Designing a nanobody against HlyU

The surface this nanobody covers on the transcriptional activator HlyU, from Paracoccaceae, is a stretch of strand bordered by loops and helix, where hydrophobic side chains lie among charged ones. Every structure and effect on binding described here comes from computational prediction, with nothing measured.

Target: MSILSRLFGRRGGGIADAPEPERHGDYAIYPEPIAEKEGFRVAARIELEIDGETKSHRMIRADICTTHEAAVSLTLVKARQLIDQQGPRIFG

Starting nanobody: QVQLVESGGGLVQAGGSLTLSCVASGRTSIIHAMGWFRQAPGKEREFVAAINWIDGSTNYADSVKGRFTISRDDAKNTVYLQMNSLKPEETAVYYCAAAKNDGLLPEEKYYDYWGQGTQVTVSS

The predicted pose of the binder on its target:
């Protein structure tokens, strides 16, 4: 077992993982900003388990941030606001 | 999976009114928004209006605010576009569009399903 092969691997680590959700009450918020020419558009998938079934809603907003990190942060703010204002009505 | 069929297009004099309809069929439970785009000869397709299927909120292009009204009939899976005070430059093919997201954004890429279009011709 060569120490050298561990230190000089040509490819990075494992496969990219799914984003970890932010919890807001019983809701799971998955920030999923959309790459645009001008930056990253605010967007999320919002999930809630109701009666054993997972409901899903795709939130998109007009906001565009210059960085992915800023878009994630603003997405969480907007998603929490949507959940607080509408609750399970976002699932129809 | 979702089919959209427009109707109500035709010839109308400038200043006149026309109502477009769009009926959604198939897996309509996945639709969160519906709207209208239009394409005049030689131009890019542009946003007209959209309505949120859940809360009824709307978005309008600036050029049509106050003259056009989008509405819905949930029982018929139908969205309507009432067009008043029509101008000759609004001659175009009008397309119904539907989205699985709630954004009501004006960019075509956010709409997942499209109708075949209906011609509106506004004569001076």
């Amino acid at each position: 077992m060569s120490i050298l092969s561990r230190l000089f691997g040509r490819r990075g680590g494992g496969i990219a993982d799914a984003p970890e959700p932010e919890r807001h009450g019983d809701y799971a918020i998955y920030p999923e900003p959309i790459a645009e020419k001008e930056g990253f558009r605010v967007a999320a998938r919002i999930e809630l388990e109701i009666d054993g079934e997972t409901k899903s809603h795709r939130m998109i907003r007009a906001d565009i941030c210059t960085t992915h990190e800023a878009a994630v942060s603003l997405t969480l703010v907007k998603a929490r606001q949507l959940i607080d204002q509408q609750g399970p009505r976002i699932f129809g | 999976q979702v089919q959209l069929v427009e109707s109500g297009g035709g010839l109308v004099q400038a200043g006149g009114s026309l109502t477009l309809s769009c009926v959604a069929s198939g897996r309509t439970s996945i639709i969160h928004a519906m709207g209208w785009f239009r394409q005049a000869p030689g131009k890019e397709r542009e946003f007209v209006a959209a309505i949120n299927w859940i809360d009824g909120s709307t978005n309008y292009a600036d050029s049509v605010k106050g003259r056009f009204t989008i509405s819905r009939d949930d029982a018929k899976n139908t969205v309507y576009l009432q067009m008043n005070s029509l101008k000759p430059e609004e001659t175009a093919v009008y397309y119904c569009a539907a989205a699985k997201n709630d954004g009501l954004l004006p960019e075509e890429k956010y709409y997942d399903y499209w109708g075949q279009g209906t011609q509106v011709t506004v004569s001076s």

Numbering runs sequentially along each chain and follows no antibody scheme. Each mutant makes one change to the nanobody and is compared with the incumbent, the best design up to that point.

1. In CDR3, L105 rests against target R41, I60 and A62. What does L105→R do? Result: The change is predicted to be harmful, and the mutant has no reliable docked position. A positive charge is probably unwelcome on a hydrophobic patch next to a target arginine.

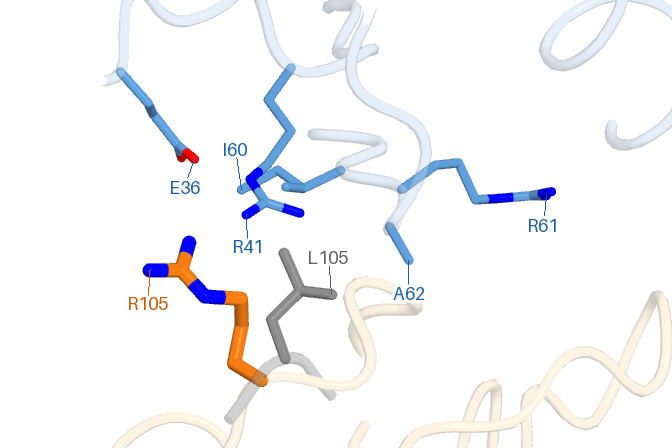
L105→R near target E36, R41, I60, R61 and A62, with the old side chain gray, the new one orange and target residues blue. The close-ups each come from a single predicted structure, whose polar contacts are dashed; the text counts only contacts that most of the models share.

2. Y110, also in CDR3, lies against target I34 and I60 and hydrogen-bonds to E36 and R41. How does Y110→I fare? Result: Harm is predicted, and the binding mode becomes uncertain. Isoleucine is hydrophobic but has neither the ring nor the hydroxyl, so it probably cannot serve both kinds of partner.

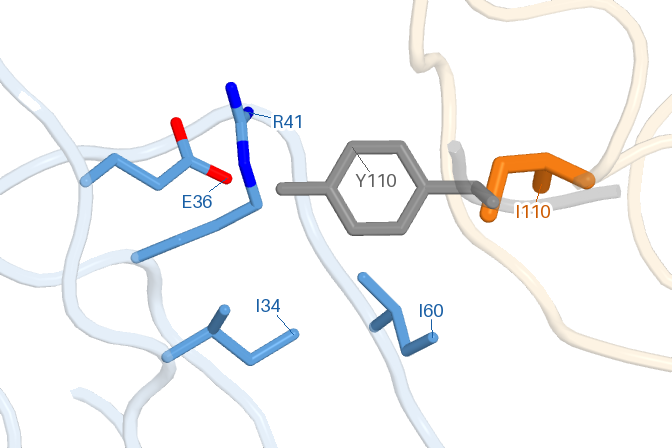
Y110→I with target I34, E36, R41 and I60.

3. K100 in CDR3 only grazes target R58. What follows from K100→Y? Result: This is predicted to be harmful, with no dependable model of the complex. So faint a contact does not explain the loss; lysine may matter to the shape of the loop.

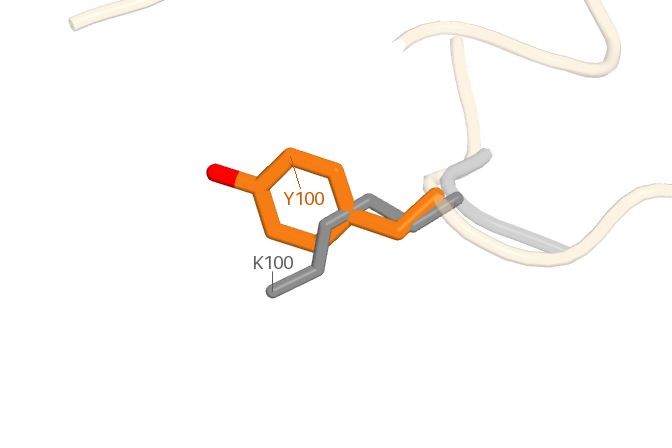
K100→Y, with the mutant laid onto the earlier design's pose and no target residue near enough to draw.

4. L104 in CDR3 has no lasting contact with the target. What is the effect of L104→I? Result: The change is predicted to be helpful, and this mutant becomes the incumbent. I104 makes no steady contact either, and neighbouring L105 loses its contact with target I60. The contacts do not explain the gain, though a side chain branched close to the backbone may steady the loop.

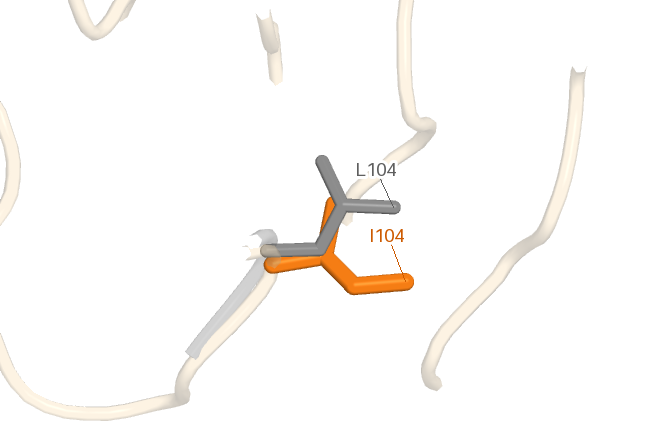
L104→I, with no target residue close enough to show.

5. L105 now lies against target R41 and A62. How does L105→I compare? Result: In this background it is predicted to be harmful, and the nanobody finds no clear placement. The chemistry is almost unchanged, so the cause may be how the new shape fits the present loop.

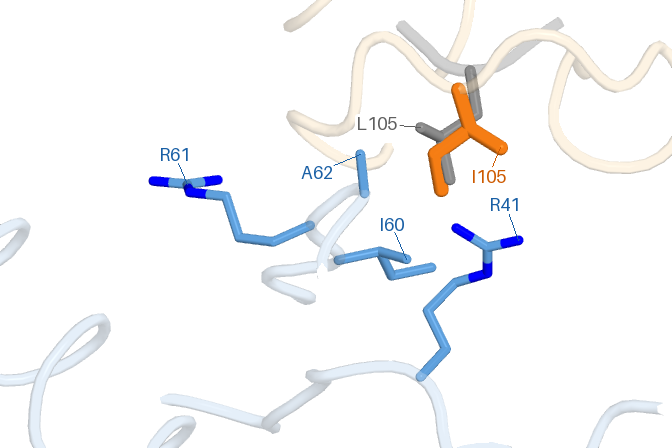
L105→I beside target R41, I60, R61 and A62.

6. D102 in CDR3 touches target H57 and M59, hydrogen-bonds to H57 and the I60 backbone, and forms a salt bridge with R61. Its own backbone bonds to that of target R58. What happens with D102→L? Result: The prediction is that it is very harmful, leaving no trustworthy complex. Leucine is similar in size, but its side chain can make neither hydrogen bonds nor a salt bridge, which likely removes a central anchor.

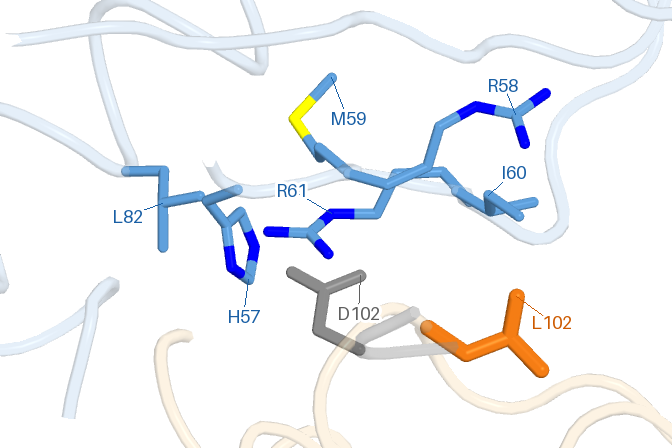
D102→L among target H57, R58, M59, I60, R61 and L82.

7. In the incumbent, Y110 hydrogen-bonds to target E36 and R41 and rests on I60. What does Y110→Q bring? Result: It is predicted to be very harmful, and docking is unreliable. Glutamine can form hydrogen bonds, so polarity alone seems insufficient without the reach and flat surface of tyrosine.

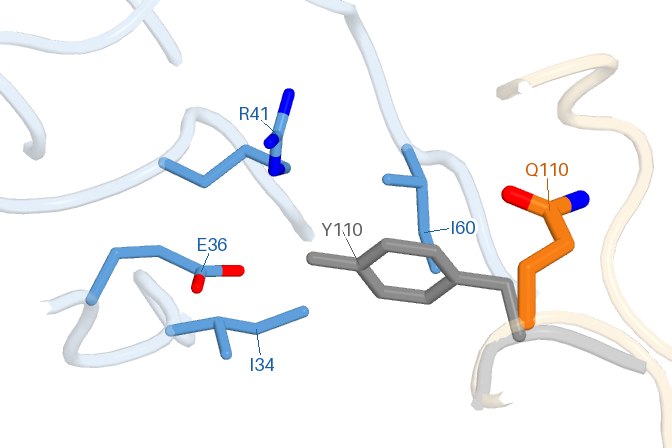
Y110→Q laid onto the earlier design's pose, with target I34, E36, R41 and I60.

8. G103 in CDR3 just brushes target I60. How does G103→F turn out? Result: Great harm is predicted, with no settled binding position. There may be no room for a side chain here, or the loop may need a backbone bend that glycine adopts most easily.

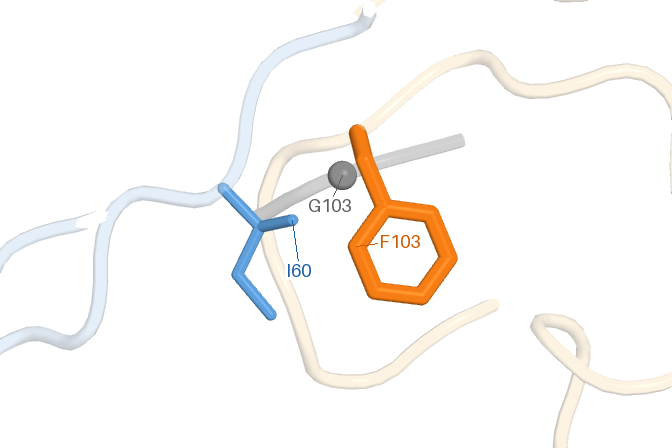
G103→F next to target I60.

9. N101 in CDR3 sits against target R58 and I60. What comes of N101→H? Result: This mutant takes over as incumbent, since the change is predicted to be helpful. H101 touches the same two residues. Its flat ring plausibly covers the arginine and isoleucine better while remaining polar.

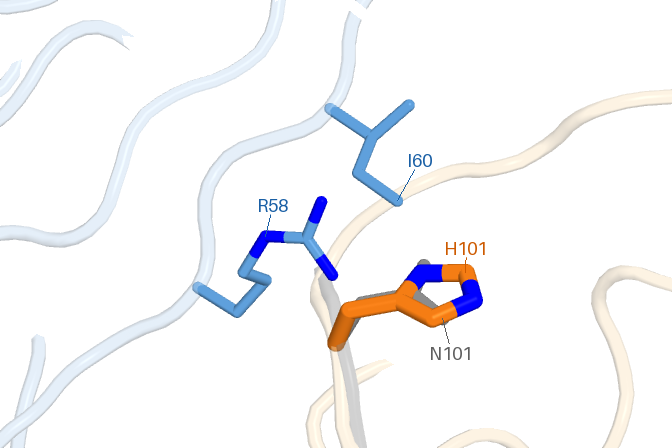
N101→H with target R58 and I60.

10. In CDR2, D55 makes only glancing contact with target Q86. What does D55→N do? Result: The change is predicted to be very harmful, and no convincing complex emerges. Asparagine keeps the shape and drops the charge. Attraction to nearby target R61 may therefore matter, although D55 shows no salt bridge.

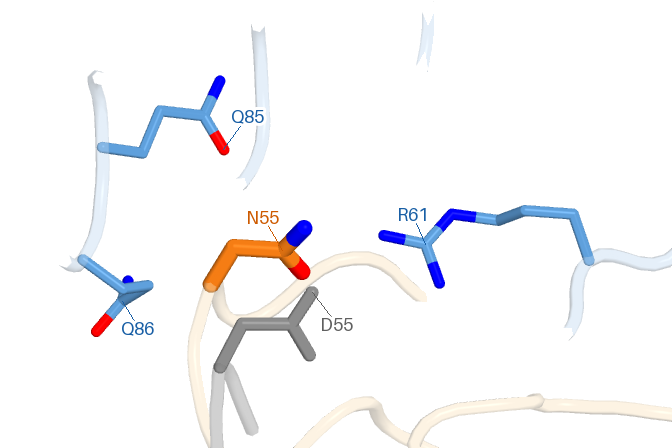
D55→N near target R61, Q85 and Q86.

11. G103 still lightly touches target I60. What about G103→T? Result: This is predicted to be very harmful. T103 touches I60 just as lightly, but the surrounding contacts shift. Binder D102 trades its side-chain bond to the target I60 backbone for a backbone-to-backbone one and gains a backbone hydrogen bond with R61. Binder L105 now meets target R61, while H32 in CDR1 loses a hydrogen bond to target H57. Even a modest side chain seems to push the loop into a poorer arrangement.

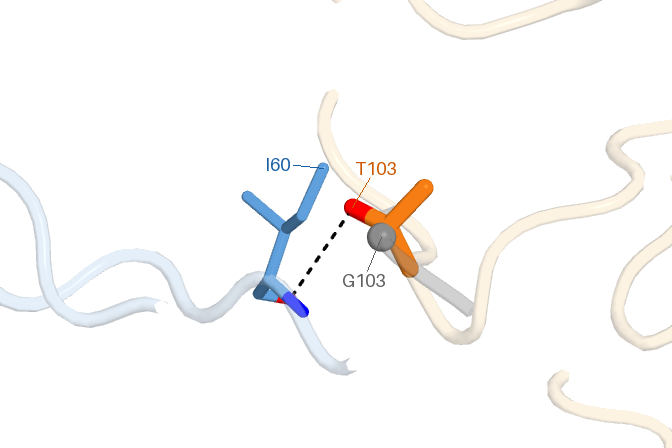
G103→T beside target I60.

12. D55 remains at the fringe of target Q86. How does D55→Q fare? Result: The predicted effect is harmful. Q55 reaches further and rests on target L82 and Q86, yet the added contact brings no net gain. As with asparagine, losing the negative charge is the likely cost.

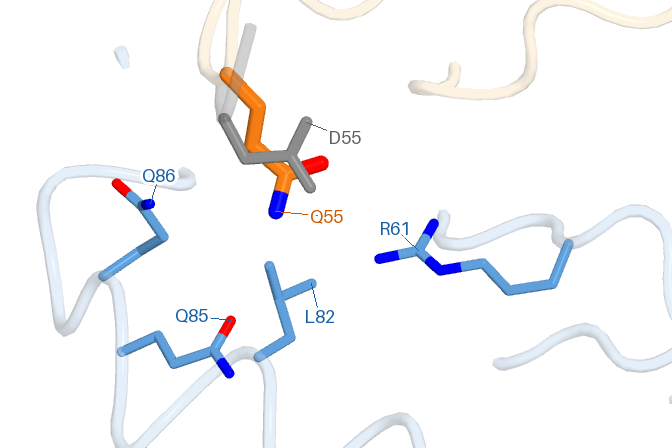
D55→Q with target R61, L82, Q85 and Q86.

13. L105 touches target R41 and A62, and the incumbent now carries H101. What does L105→I do here? Result: It is predicted to be helpful and is carried forward. I105 contacts target I60 as well as R41 and A62, and binder Y110 regains target I34, although binder E107 comes close to the like charge of target E36. The only difference from mutant 5 is H101, which suggests that isoleucine's fit depends on the rest of the loop.

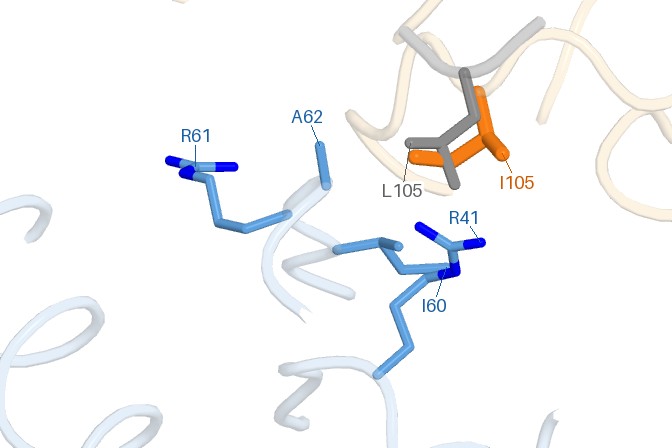
L105→I alongside target R41, I60, R61 and A62.

14. K109 in CDR3 forms a salt bridge with target E36. What follows from K109→Q? Result: The change is predicted to be very harmful, and the binding mode is left in doubt. Neutral glutamine cannot keep the bridge, and may leave the repulsion between binder E107 and target E36 unbalanced.

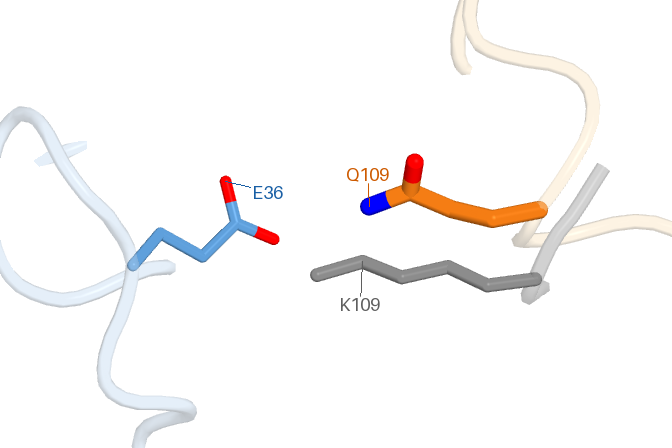
K109→Q with target E36.

15. H32 in CDR1 lies against target H57 and hydrogen-bonds to it. What is the effect of H32→I? Result: Very harmful, by prediction. I32 hardly reaches H57, and binder Y110 loses its contact with target I34. The polar ring probably helps seat the nanobody in a way that an aliphatic side chain cannot.

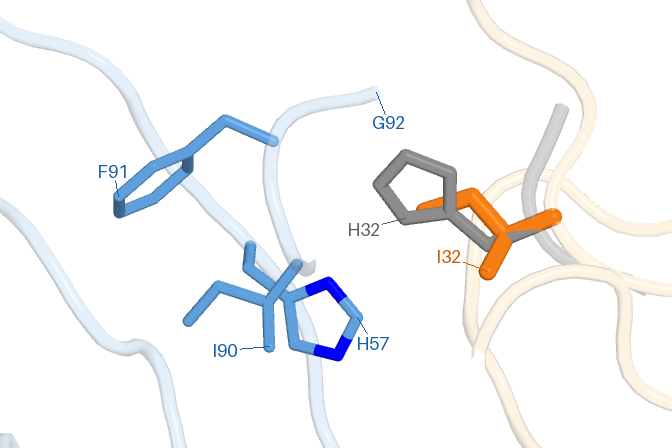
H32→I near target H57, I90, F91 and G92.

16. K100 has no steady target contact in the incumbent. How does K100→R compare? Result: The change is predicted to be harmful. R100 makes no lasting contact either, so the interface offers no explanation. With tyrosine also disfavored, this position may need lysine's slender shape as well as, or instead of, its charge.

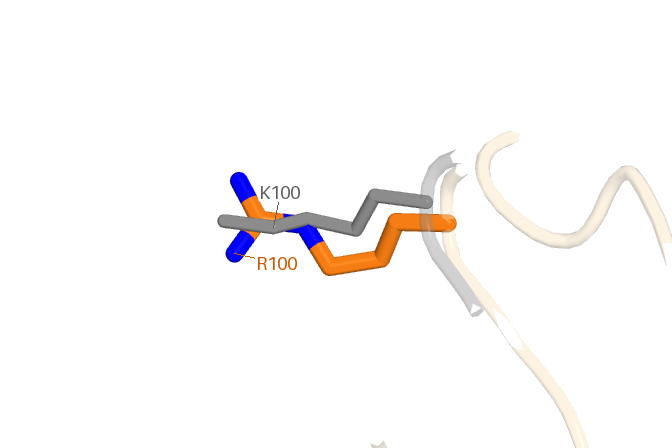
K100→R, with no target residue near enough to draw.

17. I54 in CDR2 nestles against target H57, Q86 and I90. What happens with I54→L? Result: The swap is predicted to be harmful. L54 keeps Q86 and I90 but exchanges H57 for R89. Moving the branch point seems to draw the side chain away from the strand and toward the helix.

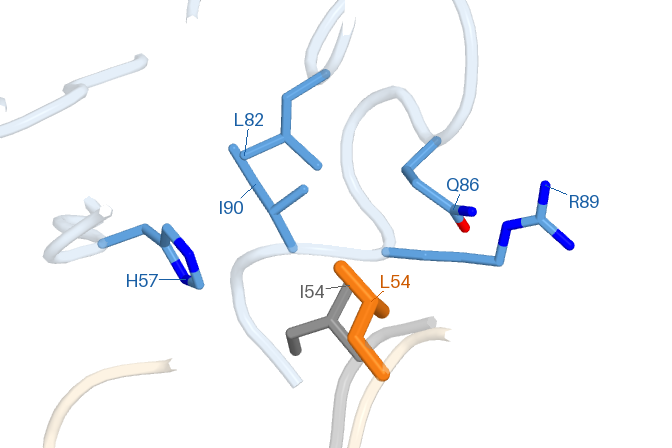
I54→L among target H57, L82, Q86, R89 and I90.

18. Y110 now rests on target I34, R41 and I60 and hydrogen-bonds to E36 and R41. What does Y110→T do? Result: It is predicted to be very harmful, with no reliable placement on the target. Threonine has a hydroxyl, but probably holds it too near the backbone to reach the charged pair, and it has no ring to cover the isoleucines.

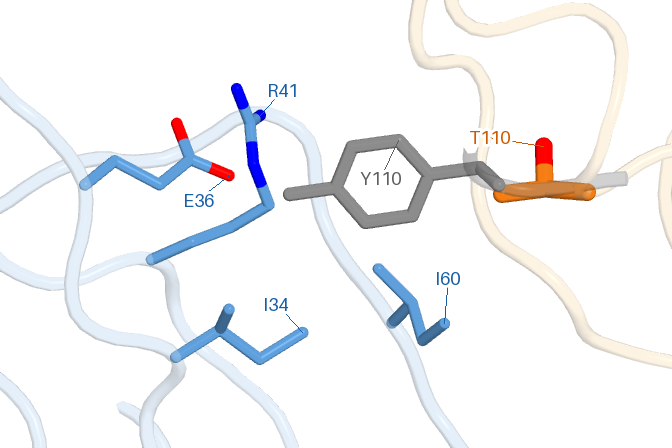
Y110→T with target I34, E36, R41 and I60.

19. G103 continues to skim target I60. How does G103→I turn out? Result: The prediction is again very harmful, and the complex is poorly defined. Aromatic, polar and aliphatic replacements all fare badly here, which points to a need for glycine's small size or backbone freedom.

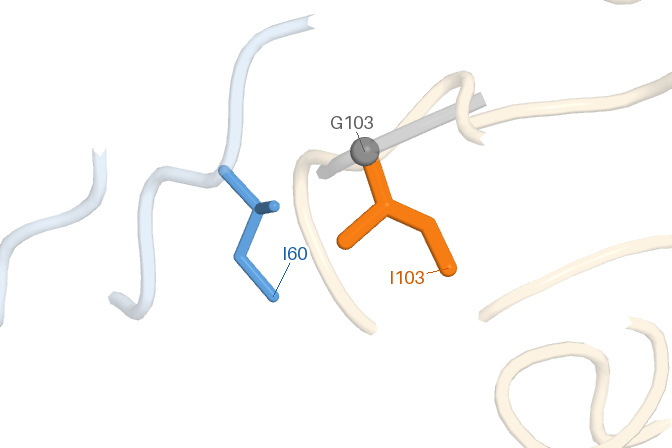
G103→I next to target I60.

The best design overall is mutant 13, which combines N101→H, L104→I and L105→I. It is predicted to bind far better than the starting nanobody, with moderate confidence in the modelled interface.

Final nanobody: QVQLVESGGGLVQAGGSLTLSCVASGRTSIIHAMGWFRQAPGKEREFVAAINWIDGSTNYADSVKGRFTISRDDAKNTVYLQMNSLKPEETAVYYCAAAKHDGIIPEEKYYDYWGQGTQVTVSS

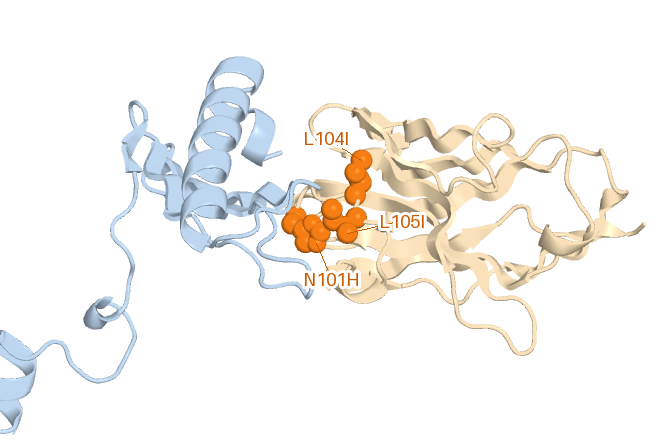
The final complex, with the target pale blue, the nanobody pale orange and side chains that differ from the start as orange spheres.

The predictions favor a binder whose CDR3 is fastened to the target strand from H57 to R61. Binder position 102 needs a small acidic side chain that can bond to target H57 and the I60 backbone and pair with R61. Around target I60, they favor histidine at binder 101, a branched hydrophobic residue at 105 and tyrosine at 110, whose hydroxyl can reach target E36 and R41. Isoleucine is preferred at 105 only once H101 is present. Binder K109 and E107 supply opposite charges for target E36 and R41 respectively.

Outside CDR3, the predictions favor a polar ring at binder 32 against target H57, isoleucine at 54 between target H57 and the helix, and a negative charge at 55. Positions with little or no contact also count, with lysine preferred at binder 100, glycine at 103 and isoleucine at 104. The changes to avoid are adding a side chain at 103, placing a positive charge at 105, giving up the ring at 32 or 110, and neutralizing 55, 102 or 109.